# Reading a Nanobody Interface, Swap by Swap

A proline in a surface loop, ringed by the binder's side chains, marks this site on a phosphoribosyltransferase domain-containing protein from the Parcubacteria group. The binder is a nanobody. All structures here are modelled, and every effect on binding is a prediction, not a measurement.

Target: MTVKKQKYTWWQFDRDTRVIAHRIRKLGKKFDGVWGPPRGGLPLAVCLSHALHLPLRSKPTSKTLIVDDIADSGKTLKRFARSRIIATLFYHPQSIVVPNIWLRKKGTKWILFPWEKTA

Starting nanobody: QVQLVESGGGLVRTGGSLRLSCAASGSTSDAVLHKWYRQAPGLQREWIATIFNDGSAYYASSVEGRFTGSRENEETVYLYLNNLEPEDTAVYYCEVRGPGTVGGYWGQGTQVTVSS

This is the structural model for those sequences.
Amino acid sequence: MTVKKQKYTWWQFDRDTRVIAHRIRKLGKKFDGVWGPPRGGLPLAVCLSHALHLPLRSKPTSKTLIVDDIADSGKTLKRFARSRIIATLFYHPQSIVVPNIWLRKKGTKWILFPWEKTA
Amino acid sequence: QVQLVESGGGLVRTGGSLRLSCAASGSTSDAVLHKWYRQAPGLQREWIATIFNDGSAYYASSVEGRFTGSRENEETVYLYLNNLEPEDTAVYYCEVRGPGTVGGYWGQGTQVTVSS
């Protein structure tokens, strides 16, 4: 009955943001800013905007770094595939989009992000 | 550029086993994972497995425990189908995926038919 959950902590998020920022710098690409789909993409977008010294954009352009918490179904990120760099914290193995960068594979558990309220 | 050929399908009795293979021709140097799907007559294509380049594999709940994916090398992966049942009858497809890509490009597939 109870859905099994895995907690993703603020400490993990802080560390993962630094790892993503490092990997983005290593690409050597210029970006005009960072954008993430609301709501789940916003925490990473804000933090990468600071870490990379890039504007946080309200609308993405062809030169915008696209970020999200998880590539789950992949439908939200589909329109950016092949044309933008996409970075996520998690990748769900069934997602139709494979990000350019992801740090963690999603298993069967529901991921409880630190900015979300528990039920 | 990359062509994928699925093979190893066939007719098998309930409880039987098959090994499917997915072989790439052409360059796969940017590939990070392979995926397996299946499509039964009249149904939507169903994701069943993802095999990452590091050897880890993830499965849909409908096949977990019965199907096992493995990587032979960068060009070839296998899907071992065990304890087959009639509802496993489908055309099985694989795809190879690189970073920043979207799926939906499949080969001809390989038919698996499970008889009672």
């Amino acid at each position: 009955m109870t859905v099994k959950k895995q907690k993703y902590t603020w400490w993990q998020f802080d560390r993962d943001t630094r790892v993503i920022a490092h990997r983005i710098r290593k690409l050597g690409k210029k970006f005009d800013g960072v954008w993430g789909p609301p709501r789940g993409g916003l925490p990473l977008a804000v933090c990468l905007s600071h870490a990379l010294h890039l504007p946080l954009r309200s609308k993405p352009t062809s030169k915008t770094l696209i970020v999200d918490d998880i590539a789950d179904s992949g439908k939200t990120l589909k329109r950016f595939a092949r044309s933008r760099i996409i970075a996520t914290l998690f990748y769900h193995p069934q997602s139709i989009v494979v990000p350019n960068i992801w740090l963690r594979k999603k298993g069967t558990k529901w991921i409880l992000f630190p900015w979300e309220k528990t039920a | 550029q990359v062509q994928l050929v699925e093979s190893g399908g066939g007719l098998v009795r309930t409880g039987g086993s098959l090994r499917l293979s997915c072989a790439a021709s052409g360059s796969t140097s940017d590939a990070v994972l392979h995926k397996w799907y299946r499509q039964a007559p009249g149904l939507q294509r169903e994701w069943i497995a993802t095999i990452f380049n590091d050897g880890s594999a993830y499965y849909a709940s409908s096949v977990e425990g019965r199907f096992t994916g493995s990587r032979e090398n960068e060009e070839t992966v296998y899907l071992y189908l065990n304890n087959l049942e009639p509802e496993d009858t489908a055309v099985y497809y694989c795809e190879v995926r690189g970073p920043g890509t979207v799926g939906g490009y499949w080969g001809q597939g390989t038919q698996v038919t499970v008889s009672s």

Numbering runs sequentially along each chain, without an antibody scheme. Swaps are always in the nanobody, and each trial is compared with the parent sequence, the best design up to that point.

## Trial 1

Problem: Are S56G, R97F and T101Y together predicted to harm or help the complex?

Solution: Harm it, greatly. In the parent sequence, CDR2's S56 hydrogen-bonds to target K105, while CDR3's R97 and T101 bond to the backbone of target I96 and V98. The variant has no reliable pose, so no single swap can be blamed.

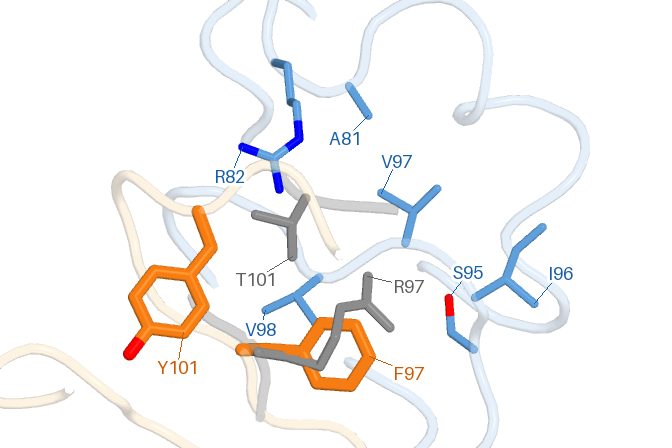
T101Y and R97F on the parent's pose near target R82 and I96 to V98, with old side chains gray, new ones orange and target residues blue. Each close-up shows one of several predicted models, with close polar atoms joined by dashes; the description keeps to bonds found in a majority of the models.

## Trial 2

Problem: Is any binding benefit expected from P99I?

Solution: None; it is a large predicted liability. Isoleucine rests against target N100 as proline did, but farther along CDR3, V102 loses target V97 and G103 loses its backbone bond to target I96. The branched side chain may disturb the loop's shape.

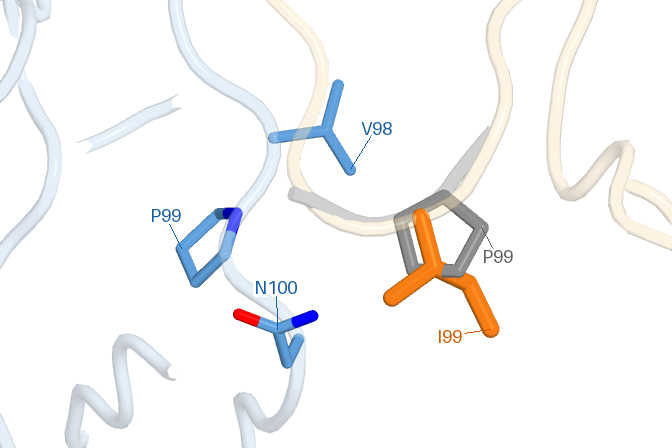
P99I beside target V98, P99 and N100.

## Trial 3

Problem: Is the H34R, P99R variant predicted to bind more strongly?

Solution: Yes, it appears to. R99 still packs against target N100 and adds a hydrogen bond to its backbone, which proline's side chain cannot donate. Position 34 in CDR1 makes no lasting target contact either way. The gain comes despite lost bonds from binder K35 to target Y91 and binder G103 to target I96. The new bond is a plausible cause, though neither swap is isolated. Both enter the parent sequence.

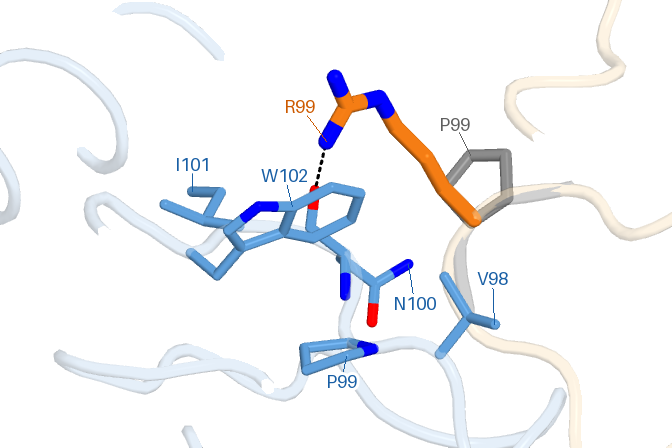
P99R beside target V98 to W102.

## Trial 4

Problem: Do V32T, Y58F and R97W harm or help the modelled complex?

Solution: They harm it severely, leaving no trustworthy pose. In the parent sequence, CDR1's V32 packs against target W102, and CDR2's Y58 against target P93, K105 and G107. Tryptophan cannot be expected to reproduce R97's bond to the target backbone, but any of these swaps could be responsible.

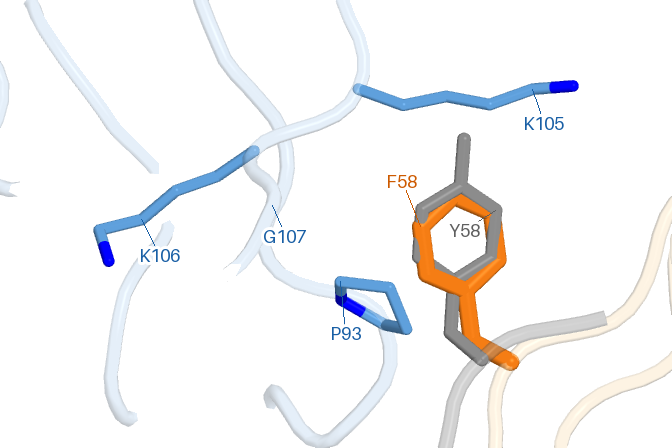
Y58F beside target P93 and K105 to G107.

## Trial 5

Problem: Is there any predicted benefit from Y58H with R99T?

Solution: None; the pair is a large liability. The smaller H58 keeps target P93 and K105 but loses G107. T99 packs against target N100 without arginine's hydrogen bond. Binder K35 regains its bond to target Y91, which apparently does not compensate.

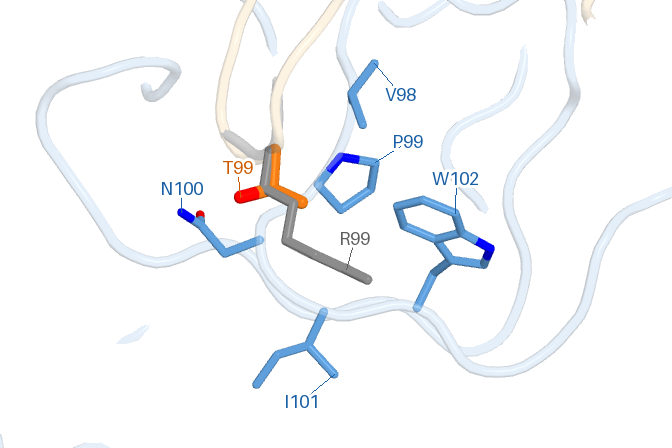
R99T beside target V98 to W102.

## Trial 6

Problem: Is the Y58E variant predicted to bind more strongly?

Solution: No, it appears to bind far more weakly. Glutamate keeps only target P93, losing K105 and G107, although binder K35 again recovers target Y91. No salt bridge forms with the nearby lysine. Position 58 seems to need a broad ring for packing more than a complementary charge.

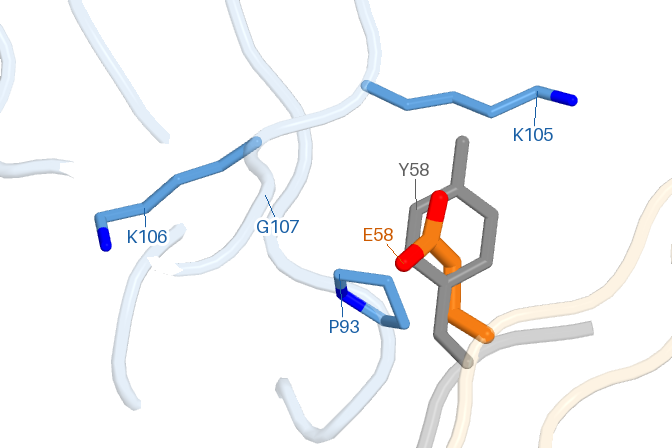
Y58E beside target P93 and K105 to G107.

## Trial 7

Problem: Are L33E, F52Y and R97S predicted to be harmful or helpful?

Solution: Very harmful, and the model settles on no dependable pose. CDR1's L33 normally packs against target Y91 and V98, and CDR2's F52 against target Y91, P93, W102 and K105. Adding a charge and a hydroxyl to this largely nonpolar patch may be costly, as may shortening R97.

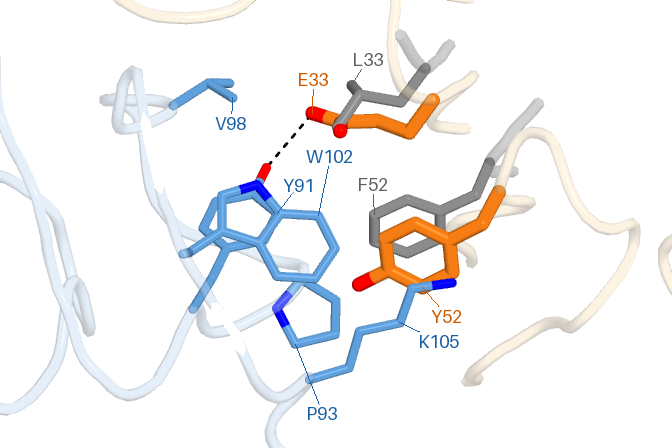
F52Y and L33E among target Y91, P93, V98, W102 and K105.

## Trial 8

Problem: Is any binding benefit expected from S56D, V102A and G103R?

Solution: Yes, a predicted benefit. D56 turns a hydrogen bond with target K105 into a salt bridge, joining binder D54 at that lysine. In CDR3, A102 only grazes target K78, A81, I96 and V97, where valine packed, and R103 brushes target R82, giving up glycine's backbone bond to it. The salt bridge is the likeliest gain, but it is not tested alone. All three swaps carry forward.

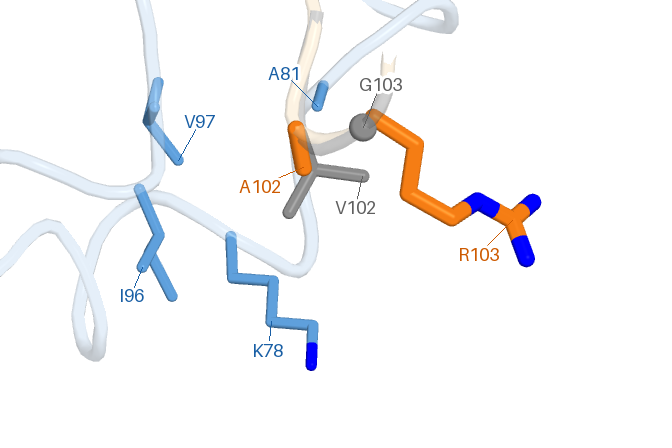
V102A and G103R near target K78, A81, I96 and V97.

## Trial 9

Problem: Is the G98M, G100Q variant predicted to bind more strongly?

Solution: No, far more weakly. Binder G100 had made backbone bonds with target R82, V98 and P99; glutamine merely skims target L27. M98 loses glycine's faint contact with target V98. The pose shifts, pulling binder V32 off target W102 and binder Y58 off target K105 and G107. Position 100 may need glycine's small size and flexibility.

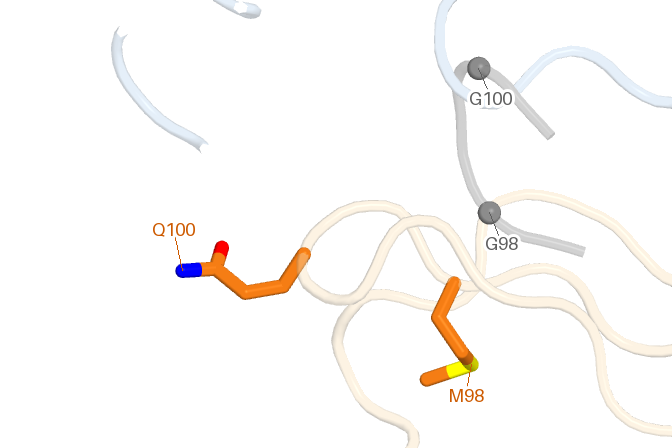
G100Q and G98M, with the parent laid onto the variant's pose and no target residue near enough to draw.

## Trial 10

Problem: Do L33T and R103K harm or help the modelled complex?

Solution: They harm it badly. Threonine loses target V98 and hardly reaches Y91, and neighboring binder V32 loses target W102, although binder R97 gains packing against target I96. K103 brushes target R82 just as arginine did. The loss of leucine's nonpolar bulk is therefore the more likely cause.

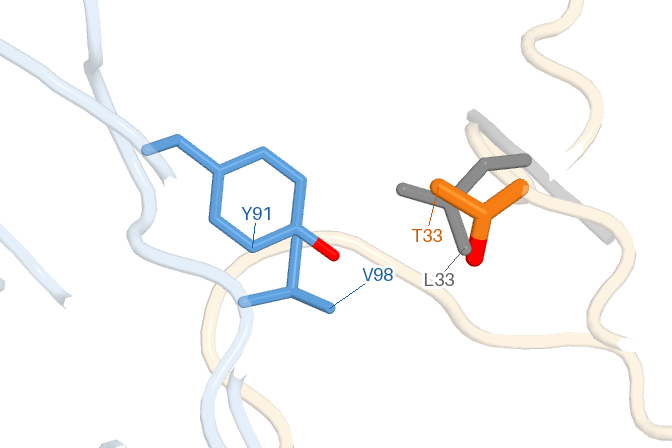
L33T beside target Y91 and V98.

## Trial 11

Problem: Is there any predicted benefit from D56S, R97G and R99P?

Solution: None; they are a large liability. The salt bridge from position 56 to target K105 reverts to a hydrogen bond, and both arginines' bonds to the target backbone, at I96 and N100, disappear. Binder K35, Y58 and G100 also lose contacts, with target P93, G107 and P99 respectively. New packing of binder A102 on target V97 seems little compensation.

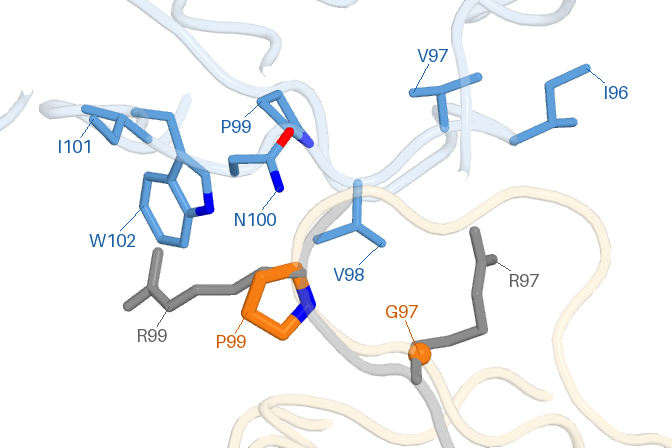
R99P and R97G along target I96 to W102.

## Trial 12

Problem: Is the R99V variant predicted to bind more strongly?

Solution: No, it appears to bind much more weakly. Valine scarcely meets target N100 and makes no bond to its backbone, while binder V32 loses target W102. This lone swap supports arginine here. Isoleucine, threonine and valine all branch close to the backbone and all appear in poor variants, suggesting that this shape fits badly.

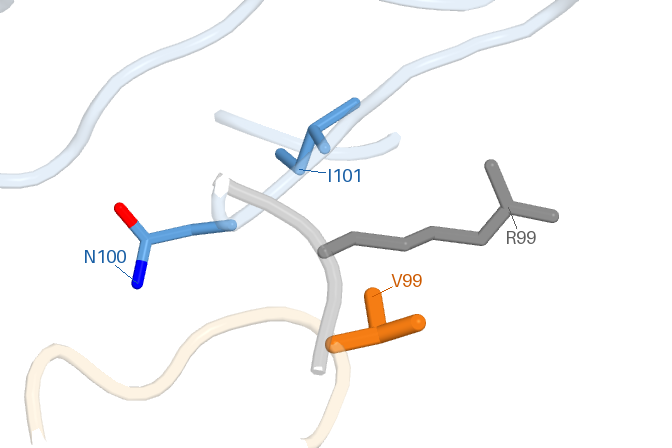
R99V near target N100 and I101, with the parent laid onto the variant's pose.

## Trial 13

Problem: Are Y58L, R97E and R99H predicted to harm or help the complex?

Solution: Harm it, by a wide margin, and no credible pose emerges. The swaps remove the ring lying on target P93 and both arginines that bond to the target backbone. Glutamate's carboxylate cannot donate such a bond, though its share of the damage is unknown.

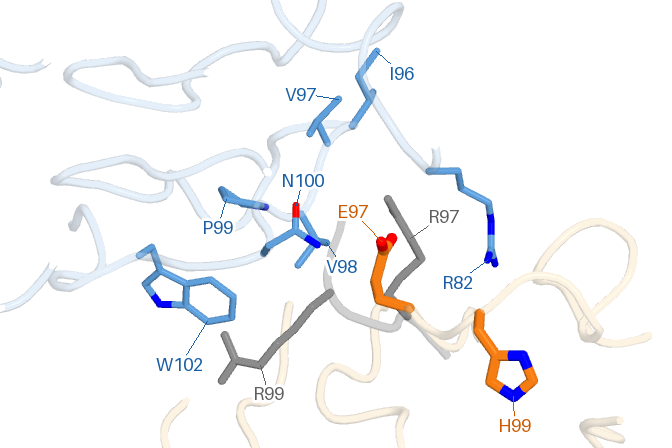
R97E and R99H on the parent's pose near target R82, I96 to N100 and W102.

## Trial 14

Problem: Is any binding benefit expected from V32Q, D54Y and G100R?

Solution: None; the predicted loss is large and the pose uncertain. The swaps put a polar group where valine met target W102, remove an acid paired with target K105, and add a long, positive side chain where glycine bonded with target R82. Each could plausibly hurt.

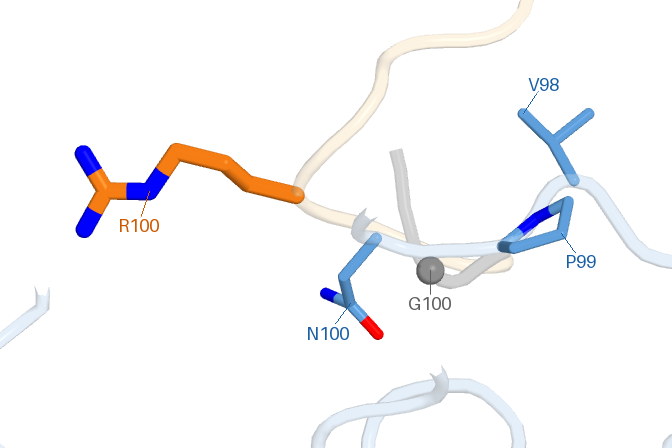
G100R on the parent's pose beside target V98, P99 and N100.

## Trial 15

Problem: Is the T101R variant predicted to bind more strongly?

Solution: No, far more weakly. This CDR3 position keeps its backbone bond with target V98, but the new arginine brings a positive charge close to target R82. Repulsion is the likely explanation.

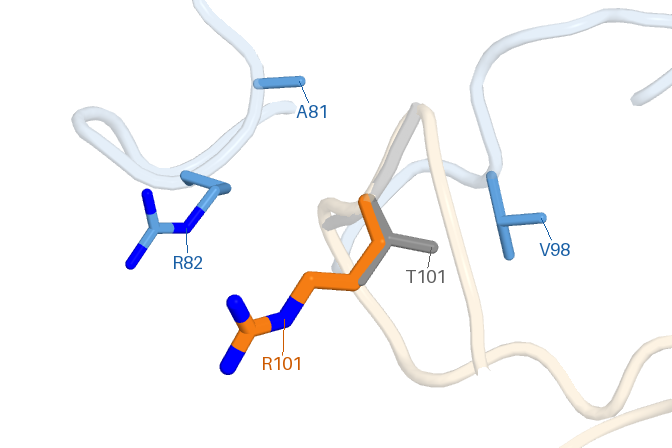
T101R beside target A81, R82 and V98.

## Trial 16

Problem: Do V32Y, D54L and D56E harm or help the modelled complex?

Solution: They harm it greatly, and no pose is convincing. In the parent sequence, both aspartates form salt bridges with target K105. Leucine removes one charge, glutamate lengthens the other's reach, and tyrosine may crowd target W102. Their effects cannot be separated.

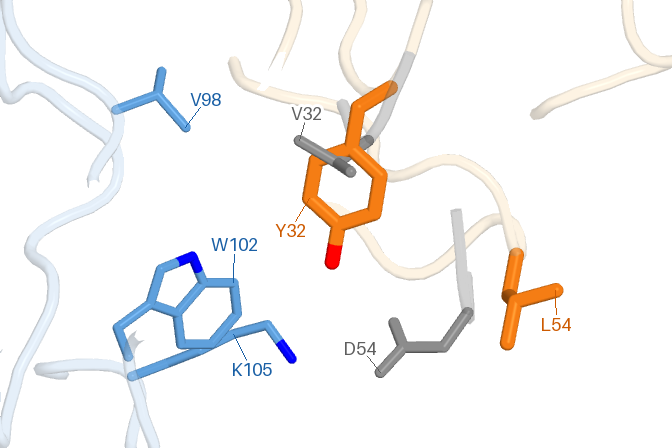
V32Y and D54L near target V98, W102 and K105.

## Trial 17

Problem: Is there any predicted benefit from G98F?

Solution: Yes, a benefit is predicted. Phenylalanine only grazes target V98, as glycine did, so the contacts do not explain the gain. It may steady CDR3 from within. Position 98 can evidently accept bulk, which casts more suspicion on G100Q in trial 9. F98 joins the parent sequence.

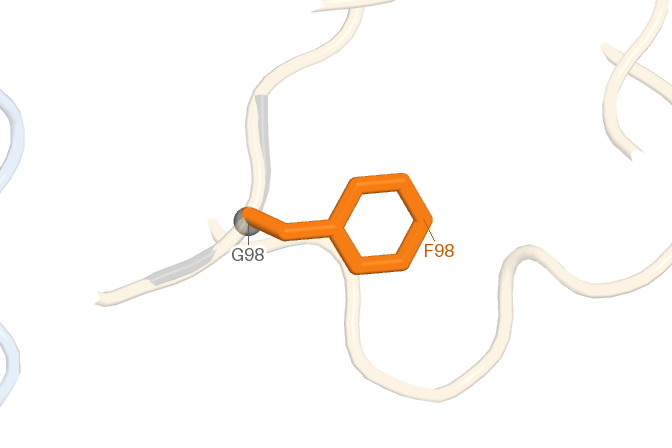
G98F, with no target residue near enough to draw.

## Trial 18

Problem: Is the D56S, R97N variant predicted to bind more strongly?

Solution: No, it appears to bind more weakly. S56 offers target K105 a hydrogen bond in place of a salt bridge. N97 still packs against target V98 but loses the bond to I96's backbone, probably because it is too short. Binder K35 also loses its bond to target P93. Either swap could account for the drop.

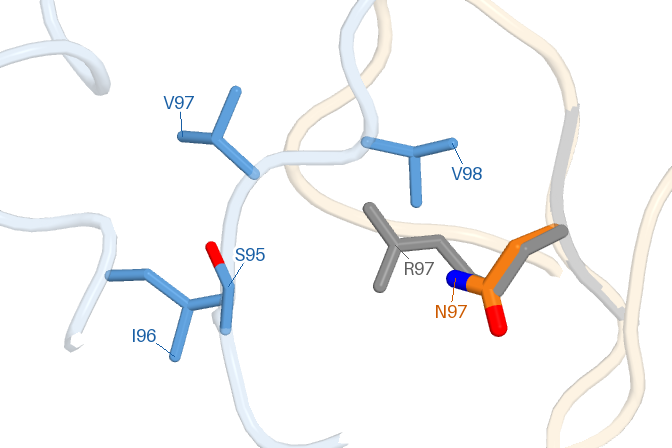
R97N beside target S95 to V98.

## The resulting design

The best design comes from trial 17 and carries H34R, S56D, G98F, P99R, V102A and G103R. It is predicted to bind far better than the start, with a confidently modelled interface.

Final nanobody: QVQLVESGGGLVRTGGSLRLSCAASGSTSDAVLRKWYRQAPGLQREWIATIFNDGDAYYASSVEGRFTGSRENEETVYLYLNNLEPEDTAVYYCEVRFRGTARGYWGQGTQVTVSS

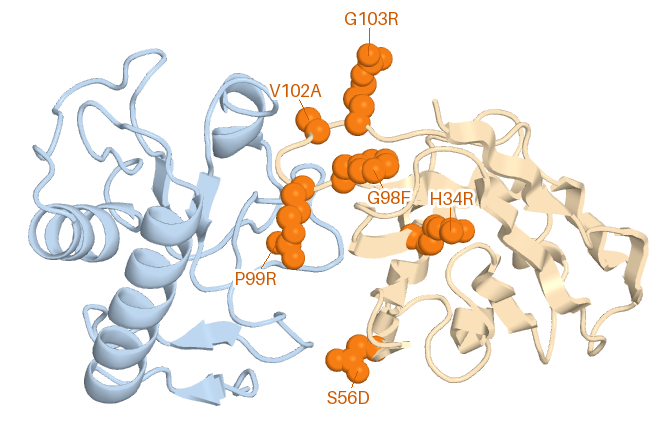
The final complex, with the target pale blue, the nanobody pale orange and side chains that differ from the start as orange spheres.

## What this target wants

The predictions favor nonpolar packing around target Y91, P93, V98 and W102, supplied by binder V32, L33, F52 and Y58. Binder W47 also packs on target P93 and Q94, and binder K35 and T50 bond to that loop's backbone, although these three are never varied. At target K105, the favored arrangement is aspartates at binder positions 54 and 56, with an aromatic ring kept at 58.

Along target I96 to N100, the predictions favor bonds to the backbone: from long arginine side chains at binder positions 97 and 99, and from the main chain of binder G100 and T101. Phenylalanine is favored at binder position 98, for reasons the contacts leave open.

Single swaps argue against glutamate at binder position 58, isoleucine or valine at 99, and arginine at 101, close to target R82. Combined swaps suggest, less firmly, avoiding a small or polar residue at 33, any replacement of R97, and a bulky side chain at 100.